# Design review: an antibody Fv against an acidic face of glutaredoxin

The site on this archaeal glutaredoxin is crowded with aspartates and glutamates, spread over its strands, loops and a helix, with a few nonpolar side chains among them. Carboxylates are strongly hydrated, so a binder that covers them must make up for the water it displaces. The structures and binding outcomes described here are all computed predictions, not measurements.

Target sequence: MYNPVTAHDTAMAEIDLYDRPDCPYSKRVRRVLDVLSVDYEETIVPSDKDDRDELESLTGQRGVPVIIDDNHPNGLSGSGDIADYIKTNYE

Starting Fv: VH: QVHLEESGGGLVKPGGSLRLSCVASGFTFSSYRMSWIRQAPGKGLEWLSYIRGSGSPTSNADSMKGRFTISRDNARSSLYLQVHSLRVEDTAVYYCARSLSYSGKWITSLDHWGQGTLVTVSS VL: QSALTQPPSASGTPGQRVTISCSGSSSKIIYQPIHWYQQLPGTAPKLLIYSNDQRPSGVPDRFSGSRSGTSASLAISGLRSEDEADYYCAAKDFVTLAGVFGTGTKVTVL

Structure prediction before any mutation:
Amino acid sequence: MYNPVTAHDTAMAEIDLYDRPDCPYSKRVRRVLDVLSVDYEETIVPSDKDDRDELESLTGQRGVPVIIDDNHPNGLSGSGDIADYIKTNYE
Amino acid sequence: QVHLEESGGGLVKPGGSLRLSCVASGFTFSSYRMSWIRQAPGKGLEWLSYIRGSGSPTSNADSMKGRFTISRDNARSSLYLQVHSLRVEDTAVYYCARSLSYSGKWITSLDHWGQGTLVTVSS
Amino acid sequence: QSALTQPPSASGTPGQRVTISCSGSSSKIIYQPIHWYQQLPGTAPKLLIYSNDQRPSGVPDRFSGSRSGTSASLAISGLRSEDEADYYCAAKDFVTLAGVFGTGTKVTVL
């Protein structure tokens, strides 16, 4: 009897990442996502925090990186917290 | 071979409703984000809505607010657009399209499109 | 409504090079990568260029994309009669996460 459970039942990612290419904290998060083969979509924010009104409306803050997924519809920020979350909840 | 086929278009009166459908084949439907786009006769492209693989929609375009609802049924490999309170200016060809996925990263570009379904809203 | 502006038309004779610009509004000028679509008469659009300058499989290398600051450009080298079409740029909209299409450019082959 074959077990129908596959990796996609536990690992399908729906991560939206808000970041900047020149941010080392964002680079850490992208590397964790890439190494763990977690799917994501990137949205680049303006370099000046004062220009990030939309990010603040979405997540309540203006910093990057931030992820949004089904578990964090208003965002999870902080590259260390994000990395720990991805490692624990996405494989 | 990736294929997307829209259906459910037709002639409706102003104030009417339709449900548009898009059946997908040739790829793992639930792994791809999907969109609806429309094009009024002689006009440009308008990106209407975008839905995650899980079925969680993002915010809709302003023209859709309160009148159109995107959804998907991953078990049937199908994408839907429920349209209400139709107006003459909603007359258009409606396309479904899937987002490009590259090395596990979705890109907001549409690598495959259906051929469209025509909605005509006329008194 | 559209944040991406294109010239309404461009033309050339067979064998020539045609370029099409795509420029963003001043408030949210293109932080996002630019994508390009070709729409032949009576057909659905087709992805031509993604992420500023990447060609999908099957797109000839006479189509190229580039980006400089707040502007993007599509170039068609060796223009052919079958290139007569409408061309649209697009970028992600920060709020909806969907896209916004440019105003479109009709290319005519003389």
């Amino acid at each position: 009897m074959y077990n129908p459970v596959t990796a996609h039942d536990t690992a399908m990612a729906e991560i939206d990442l808000y970041d900047r290419p020149d941010c080392p904290y964002s680079k850490r998060v992208r590397r964790v996502l890439d190494v763990l083969s977690v799917d994501y979509e990137e949205t680049i924010v303006p370099s000046d925090k004062d220009d990030r009104d939309e990010l603040e409306s979405l997540t309540g803050q203006r910093g990057v990186p931030v992820i949004i997924d089904d578990n964090h519809p208003n965002g999870l920020s902080g590259s260390g917290d994000i990395a720990d979350y991805i490692k624990t909840n996405y494989e | 071979q990736v294929h997307l086929e829209e259906s459910g278009g037709g002639l409706v009166k102003p104030g009417g409703s339709l449900r548009l459908s898009c059946v997908a084949s040739g790829f793992t439907f639930s792994s791809y984000r999907m969109s609806w786009i429309r094009q009024a006769p002689g006009k440009g492209l308008e990106w209407l809505s975008y839905i995650r693989g899980s079925g969680s929609p993002t915010s809709n375009a302003d023209s859709m607010k309160g009148r159109f609802t995107i959804s998907r049924d991953n078990a049937r490999s199908s994408l839907y657009l429920q349209v209400h309170s139709l107006r003459v200016e909603d007359t258009a060809v409606y396309y479904c399209a899937r987002s490009l996925s590259y090395s596990g990263k979705w890109i907001t570009s549409l690598d495959h499109w259906g051929q469209g379904t025509l909605v005509t809203v006329s008194s | 409504q559209s944040a991406l502006t294109q010239p309404p038309s461009a033309s050339g004779t067979p064998g020539q090079r045609v370029t099409i610009s795509c420029s963003g509004s001043s408030s949210k000028i293109i932080y996002q990568p630019i994508h390009w679509y070709q729409q032949l008469p009576g057909t659905a659009p087709k992805l031509l260029i993604y992420s500023n300058d990447q060609r999908p499989s099957g797109v000839p290398d006479r189509f190229s994309g580039s980006r400089s600051g707040t502007s993007a450009s599509l170039a068609i080298s060796g223009l052919r009669s079958e290139d007569e079409a409408d061309y649209y740029c697009a970028a992600k909209d920060f709020v909806t996460l969907a896209g916004v299409f440019g105003t479109g450019t009709k290319v005519t082959v003389l």

Residues are numbered sequentially along each chain, not by an antibody scheme. In the starting model, the heavy chain covers target E14, D16 and the stretch from D39 to E41, while the light chain reaches target Y18, T43 to P46, and the helix around E54. Each mutant is made from and compared with the template, meaning the best design so far.

## Heavy-chain G104Y + K105D

Carrying heavy-chain G104Y + K105D, the binder is predicted to interact with the target far more weakly than the template does. In the template's CDR-H3, G104 pairs backbone to backbone with target Y40, and K105 rests against the same residue. The mutant cannot be placed reliably. Losing glycine may distort the loop, or the aspartate may be repelled by nearby target acids, but the pair does not separate these possibilities. Neither substitution is kept.

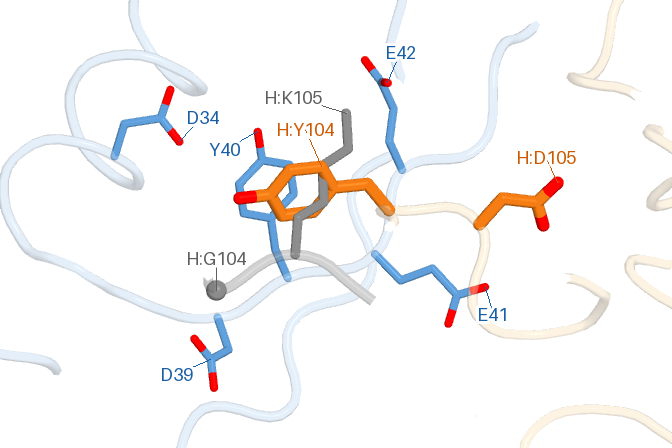
Heavy-chain G104Y + K105D is overlaid on the template's pose near target D39, Y40, E41 and E42, with old side chains gray, new ones orange and target residues blue. Throughout, dashed lines are the polar contacts of just the one model drawn; the discussion ignores those that don't recur across predictions.

## Heavy-chain Y50V + light-chain F94Y

Heavy-chain Y50V + light-chain F94Y has essentially no predicted effect on binding, and the template stays. Valine gives up the hydrogen bond and packing of heavy-chain Y50 with target E41, while heavy-chain R33 and T108 gain contacts with that glutamate, perhaps in compensation. Light-chain Y94 covers much the same patch as the phenylalanine, trading target L55 for P46.

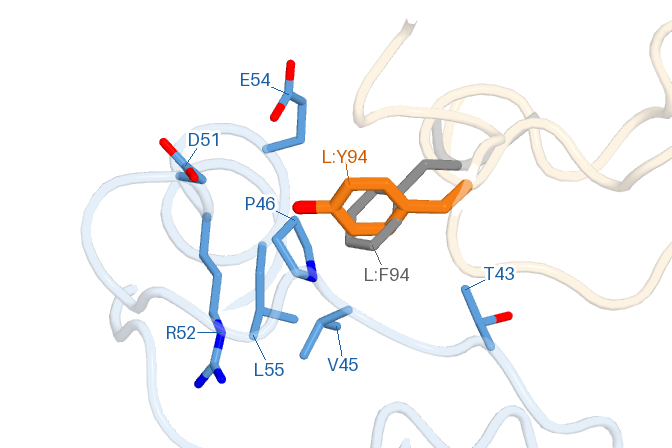
Light-chain F94Y is shown with target T43, V45, P46, E54 and L55.

## Heavy-chain Y50F

Once heavy-chain Y50F is made, the modelled interaction is undermined, so the substitution is dropped. Without its hydroxyl, the ring no longer holds target E41, and the pose shifts. Heavy-chain R52 gains a salt bridge to target D70, while light-chain K28 loses its bridge to target E54. The missing hydrogen bond is unlikely to be the whole explanation, since the valine mutant also lacks it and fares about as well as the template.

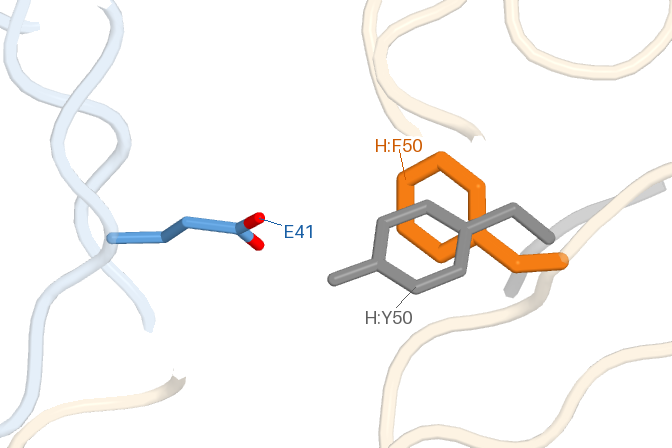
Heavy-chain Y50F is shown beside target E41.

## Heavy-chain R33N + S54N

Taken together, heavy-chain R33N + S54N appears to disfavor binding strongly in the prediction, and is set aside. In the template, heavy-chain R33 reaches from CDR-H1 to form salt bridges with target E14, D16 and E41, and the backbone of heavy-chain S54 hydrogen-bonds to target E14. The mutant has no dependable binding geometry. Removing a positive charge from that acidic cluster is a plausible cause, though S54N may contribute.

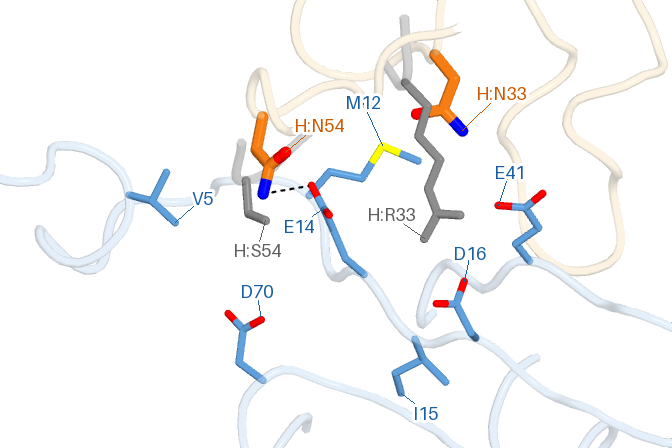
Heavy-chain R33N + S54N is shown with target M12, E14, D16, E41 and D70.

## Heavy-chain R33Y + light-chain Q32V

For this binder, heavy-chain R33Y + light-chain Q32V is predicted to hinder binding severely, and the template stands. Tyrosine cannot reproduce the arginine's salt bridges. Nor can valine supply the side-chain hydrogen bond that light-chain Q32 makes to the backbone of target I44. With no trustworthy model of the complex, either loss could be responsible.

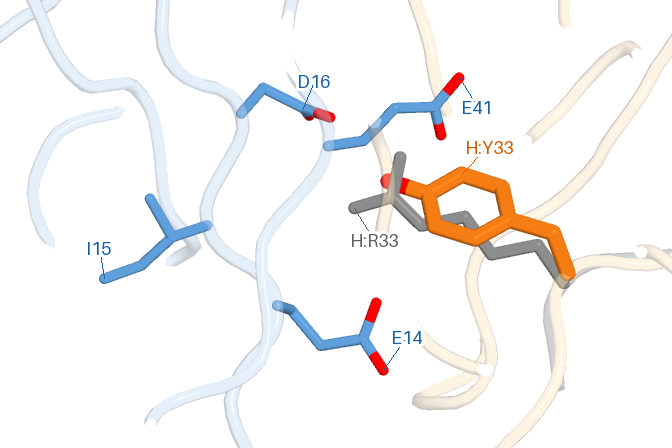
Heavy-chain R33Y is overlaid on the template's pose near target E14, I15, D16 and E41.

## Light-chain Y31D + D93N

Predicted affinity after light-chain Y31D + D93N is about unchanged, and the pair is not adopted. In CDR-L1, position 31 exchanges packing against target P46 for a salt bridge to target R20, apparently an even trade. Light-chain position 93 has no lasting contact before or after, and heavy-chain R33 adds packing against target E41.

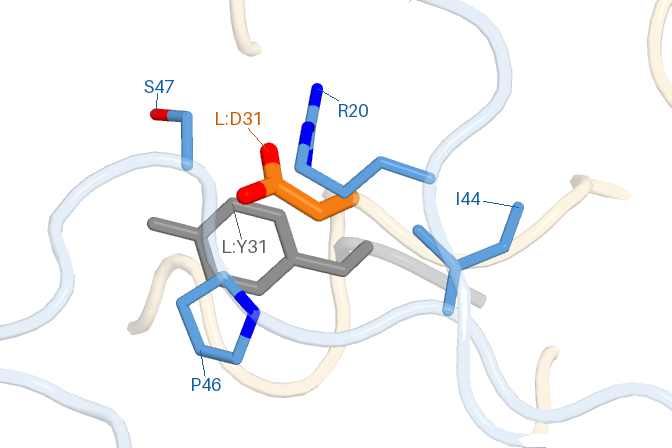
Light-chain Y31D is shown with target R20, I44, P46 and S47.

## Heavy-chain R33Y

Carrying only heavy-chain R33Y, the binder forms a far weaker predicted interaction than the template, which is retained. Again the Fv finds no well-defined position. This substitution is therefore enough to cause a large loss without light-chain Q32V. The likely reason is that a neutral side chain, even a large one with a hydroxyl, cannot offset the clustered charges of target E14, D16 and E41.

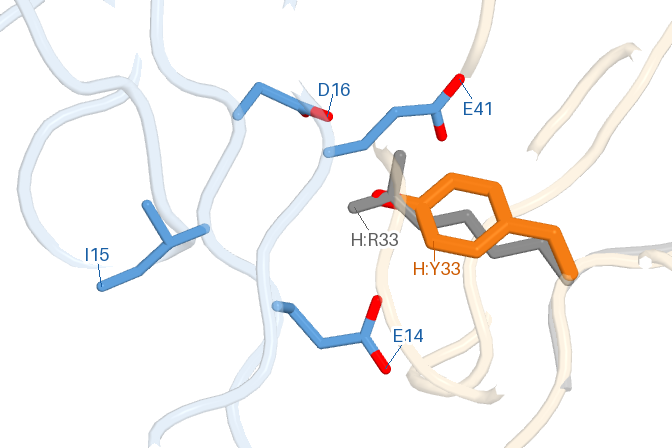
Heavy-chain R33Y is laid onto the template's pose beside target E14, D16 and E41.

## Heavy-chain R33F + light-chain L97F

Heavy-chain R33F + light-chain L97F is computed to be highly unfavorable and is discarded. The arginine's salt bridges are removed again, and a bulkier ring replaces the CDR-L3 leucine that lies against target Y18. The resulting pose is too uncertain to interpret. Losing the arginine could account for the whole result, so light-chain L97F remains unjudged.

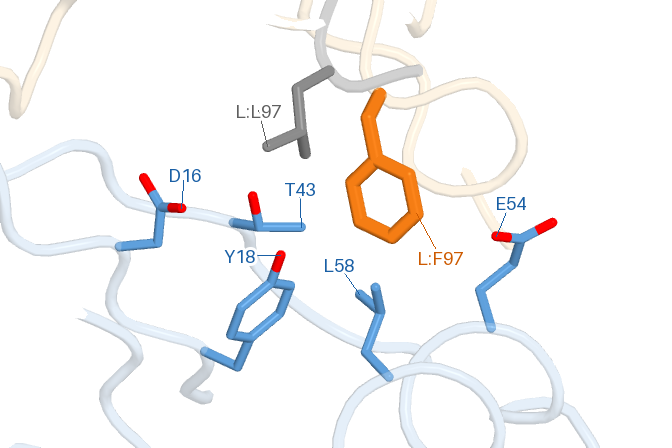
Light-chain L97F is shown with target D16, Y18, T43, E54 and L58.

## Light-chain F94M

Once light-chain F94M is made, the predicted interaction is strengthened, and this mutant becomes the template. The CDR-L3 methionine touches the same target residues as the phenylalanine: Y18, T43, V45, E54 and L55. The contacts therefore do not explain the gain. A flexible side chain may simply fit this patch between strand and helix better than a rigid ring.

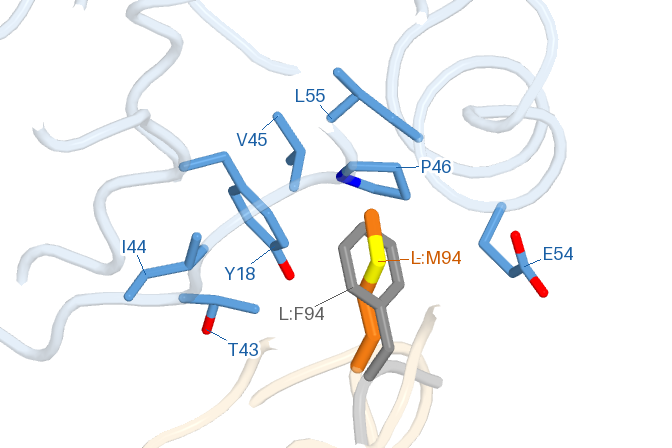
Light-chain F94M is shown with target Y18, T43, V45, E54 and L55.

## Heavy-chain R52Y + T108N

Taken as a pair, heavy-chain R52Y + T108N appears to disfavor binding in the model and is not kept. Heavy-chain Y52 still lies against target E14, but a hydrogen bond replaces the salt bridge to target D16. Heavy-chain N108 only grazes target E41, to which the threonine hydrogen-bonds.

The pose also shifts: heavy-chain S54 and W106 lose contacts with target E14, and light-chain K92 loses its hydrogen bond to the backbone of target E42. A looser hold on the carboxylates may underlie the decline, but neither substitution is isolated.

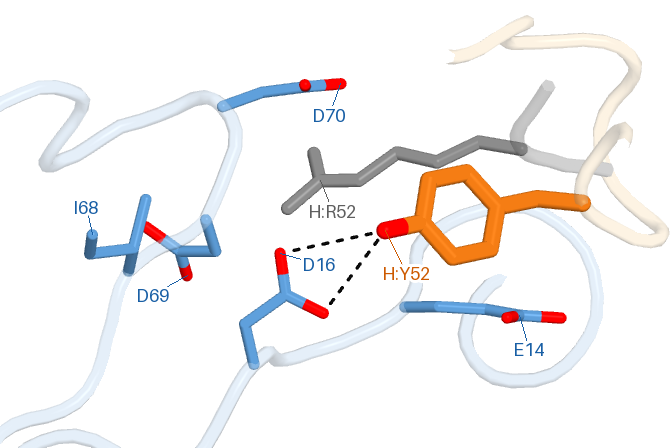
Heavy-chain R52Y is shown with target E14, D16, D69 and D70.

## Heavy-chain R33P + S54G

For this binder, heavy-chain R33P + S54G greatly hinders predicted binding, and the template stays. No reliable complex emerges. Proline removes the charge facing target E14, D16 and E41 and may strain CDR-H1, while glycine removes the serine hydroxyl that bonds to target E14 in this template. Loss of charge is the explanation common to every replacement of heavy-chain R33.

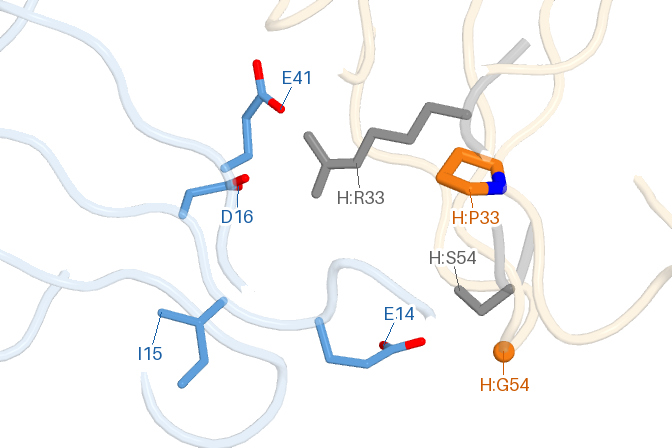
Heavy-chain R33P + S54G is shown with target E14, I15, D16 and E41.

## Light-chain Y31L + A98T

Computed affinity after light-chain Y31L + A98T is roughly unchanged, so neither is carried forward. Light-chain L31 extends its packing from target P46 to I44 and V45, and light-chain K28 also meets target P46. Light-chain position 98 makes no stable contact in either form. Meanwhile, heavy-chain S54 loses its hydrogen bonds to target E14, which may offset the added packing.

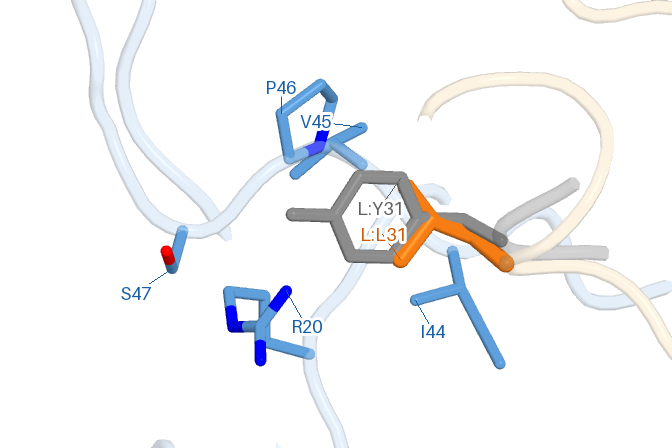
Light-chain Y31L is shown with target I44, V45 and P46.

## Heavy-chain T108Y + light-chain M94T

Carrying heavy-chain T108Y + light-chain M94T, the binder is expected to hold the target far more weakly than the template, and both are dropped. Its placement is uncertain, so any explanation rests on the old contacts. Tyrosine may be too large where heavy-chain T108 bonds to target E41, and threonine may be too short to fill the patch under light-chain M94.

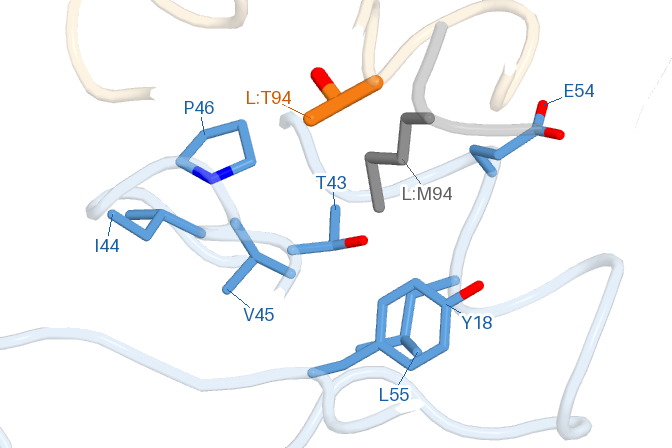
Light-chain M94T is shown with target Y18, T43, V45, E54 and L55.

## Heavy-chain R52H + light-chain Y31R

Heavy-chain R52H + light-chain Y31R is predicted to be strongly unfavorable, leaving the template in place. The model settles on no convincing arrangement. Histidine, shorter and mostly neutral, probably cannot keep the salt bridge to target D16. The new arginine replaces a ring resting on target P46 and may be repelled by target R20, the partner of the earlier aspartate at this position. Either or both could matter.

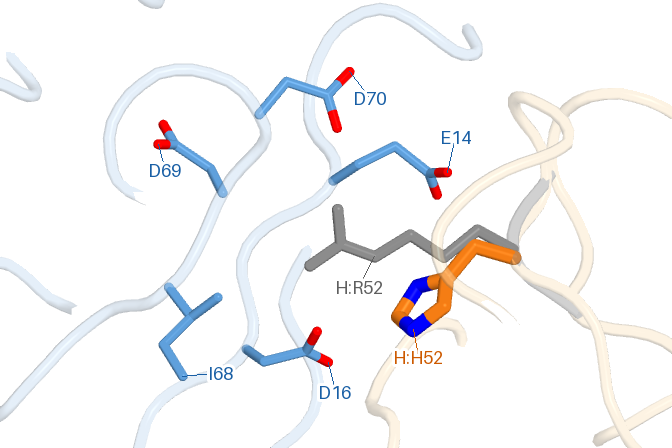
Heavy-chain R52H is overlaid on the template's pose near target E14, D16, D69 and D70.

## Heavy-chain S30G

Once heavy-chain S30G is made, the modelled interaction is preserved at about the template's level, and the template is retained. The serine has no persistent contact, and the glycine only brushes target M12. This suggests that the position lies too near the rim for so small a change to matter.

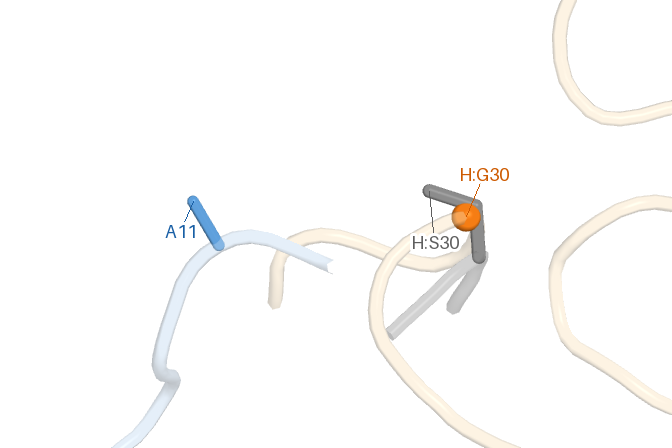
Heavy-chain S30G is shown beside target A11.

## Heavy-chain S99R + S101K

Taken together, heavy-chain S99R + S101K appears to favor binding in the prediction, and the mutant becomes the template. Neither CDR-H3 serine engages the target steadily. Now heavy-chain R99 reaches target E41 and heavy-chain K101 reaches target D39, each with packing and a salt bridge. Long cationic side chains seem to span gaps that serine cannot, although their separate shares are unknown.

Elsewhere, heavy-chain Y50 releases target E41, and heavy-chain S54 loses its side-chain hydrogen bond to target E14. New hydrogen bonds join light-chain S27 to target E54 and the light-chain M94 backbone to target Y18.

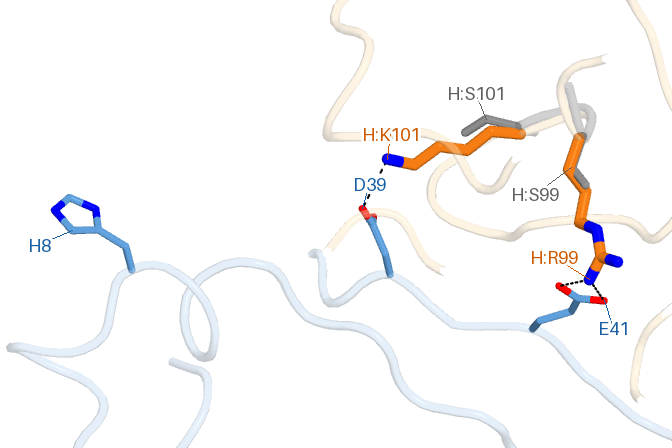
Heavy-chain S99R + S101K is shown with target H8, D39 and E41.

## Heavy-chain G53L + light-chain S27R

For this binder, heavy-chain G53L + light-chain S27R helps predicted binding, and both are kept. Heavy-chain L53 retains the backbone hydrogen bond to target E14 and adds packing against target M12 and E14. Light-chain R27 replaces the serine's hydrogen bond with salt bridges to target D53 and E54, lies along target D51 and E54, and bonds to the D51 backbone.

Heavy-chain R52 gains a salt bridge to target E14, while heavy-chain S54 loses its backbone bond there and light-chain K28 loses packing against target E54. The gain may come from either substitution or both.

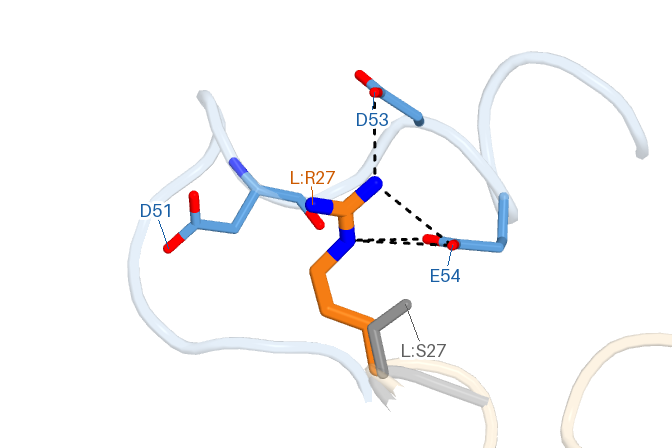
Light-chain S27R is shown with target D51, D53 and E54.

## The resulting design

The best design combines heavy-chain G53L + S99R + S101K with light-chain S27R + F94M. It is predicted to bind far better than the starting Fv, and its interface is modelled with confidence.

Final Fv: VH: QVHLEESGGGLVKPGGSLRLSCVASGFTFSSYRMSWIRQAPGKGLEWLSYIRLSGSPTSNADSMKGRFTISRDNARSSLYLQVHSLRVEDTAVYYCARRLKYSGKWITSLDHWGQGTLVTVSS VL: QSALTQPPSASGTPGQRVTISCSGSSRKIIYQPIHWYQQLPGTAPKLLIYSNDQRPSGVPDRFSGSRSGTSASLAISGLRSEDEADYYCAAKDMVTLAGVFGTGTKVTVL

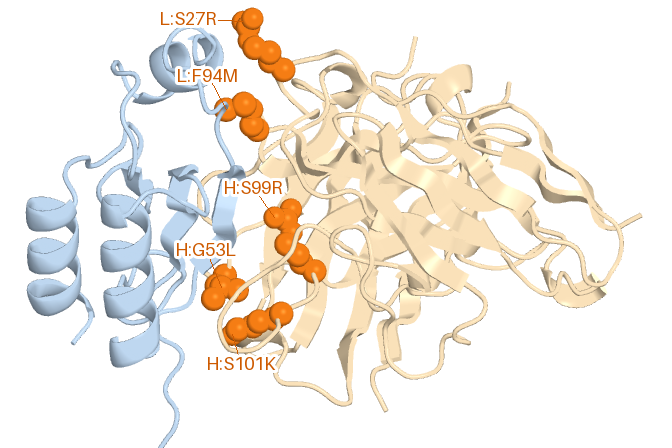
The whole final complex is shown with the target pale blue, the binder pale orange and the side chains that differ from the start as orange spheres.

## What this target wants from a binder

The predictions favor long, positively charged side chains placed against specific carboxylates. The clearest case is heavy-chain R33, among target E14, D16 and E41. Heavy-chain R52 extends that network to target D70, heavy-chain R99 and light-chain K92 share target E41, heavy-chain K101 meets target D39, and light-chain R27 takes target D53 and E54. Support for these other positions comes from contacts or paired substitutions.

Around the charges, the favored models keep heavy-chain G104 and W106 paired with the backbone of target Y40, a small hydroxyl-bearing residue at heavy-chain 108, and light-chain Q32 bonded to the backbone of target I44. They accommodate leucine at heavy-chain 53 and prefer methionine to phenylalanine at light-chain 94, although its packing narrows to target E54 in the final model.

The predictions argue against replacing heavy-chain R33 and against heavy-chain Y50F alone. Paired mutants also counsel caution over neutralizing heavy-chain R52, enlarging heavy-chain G104 or T108, making heavy-chain K105 acidic, or shortening light-chain M94. Charge appears best chosen locally: light-chain position 31, near target R20, tolerates aspartate or leucine in the pairs tried, whereas arginine there belongs to a mutant predicted to bind far worse.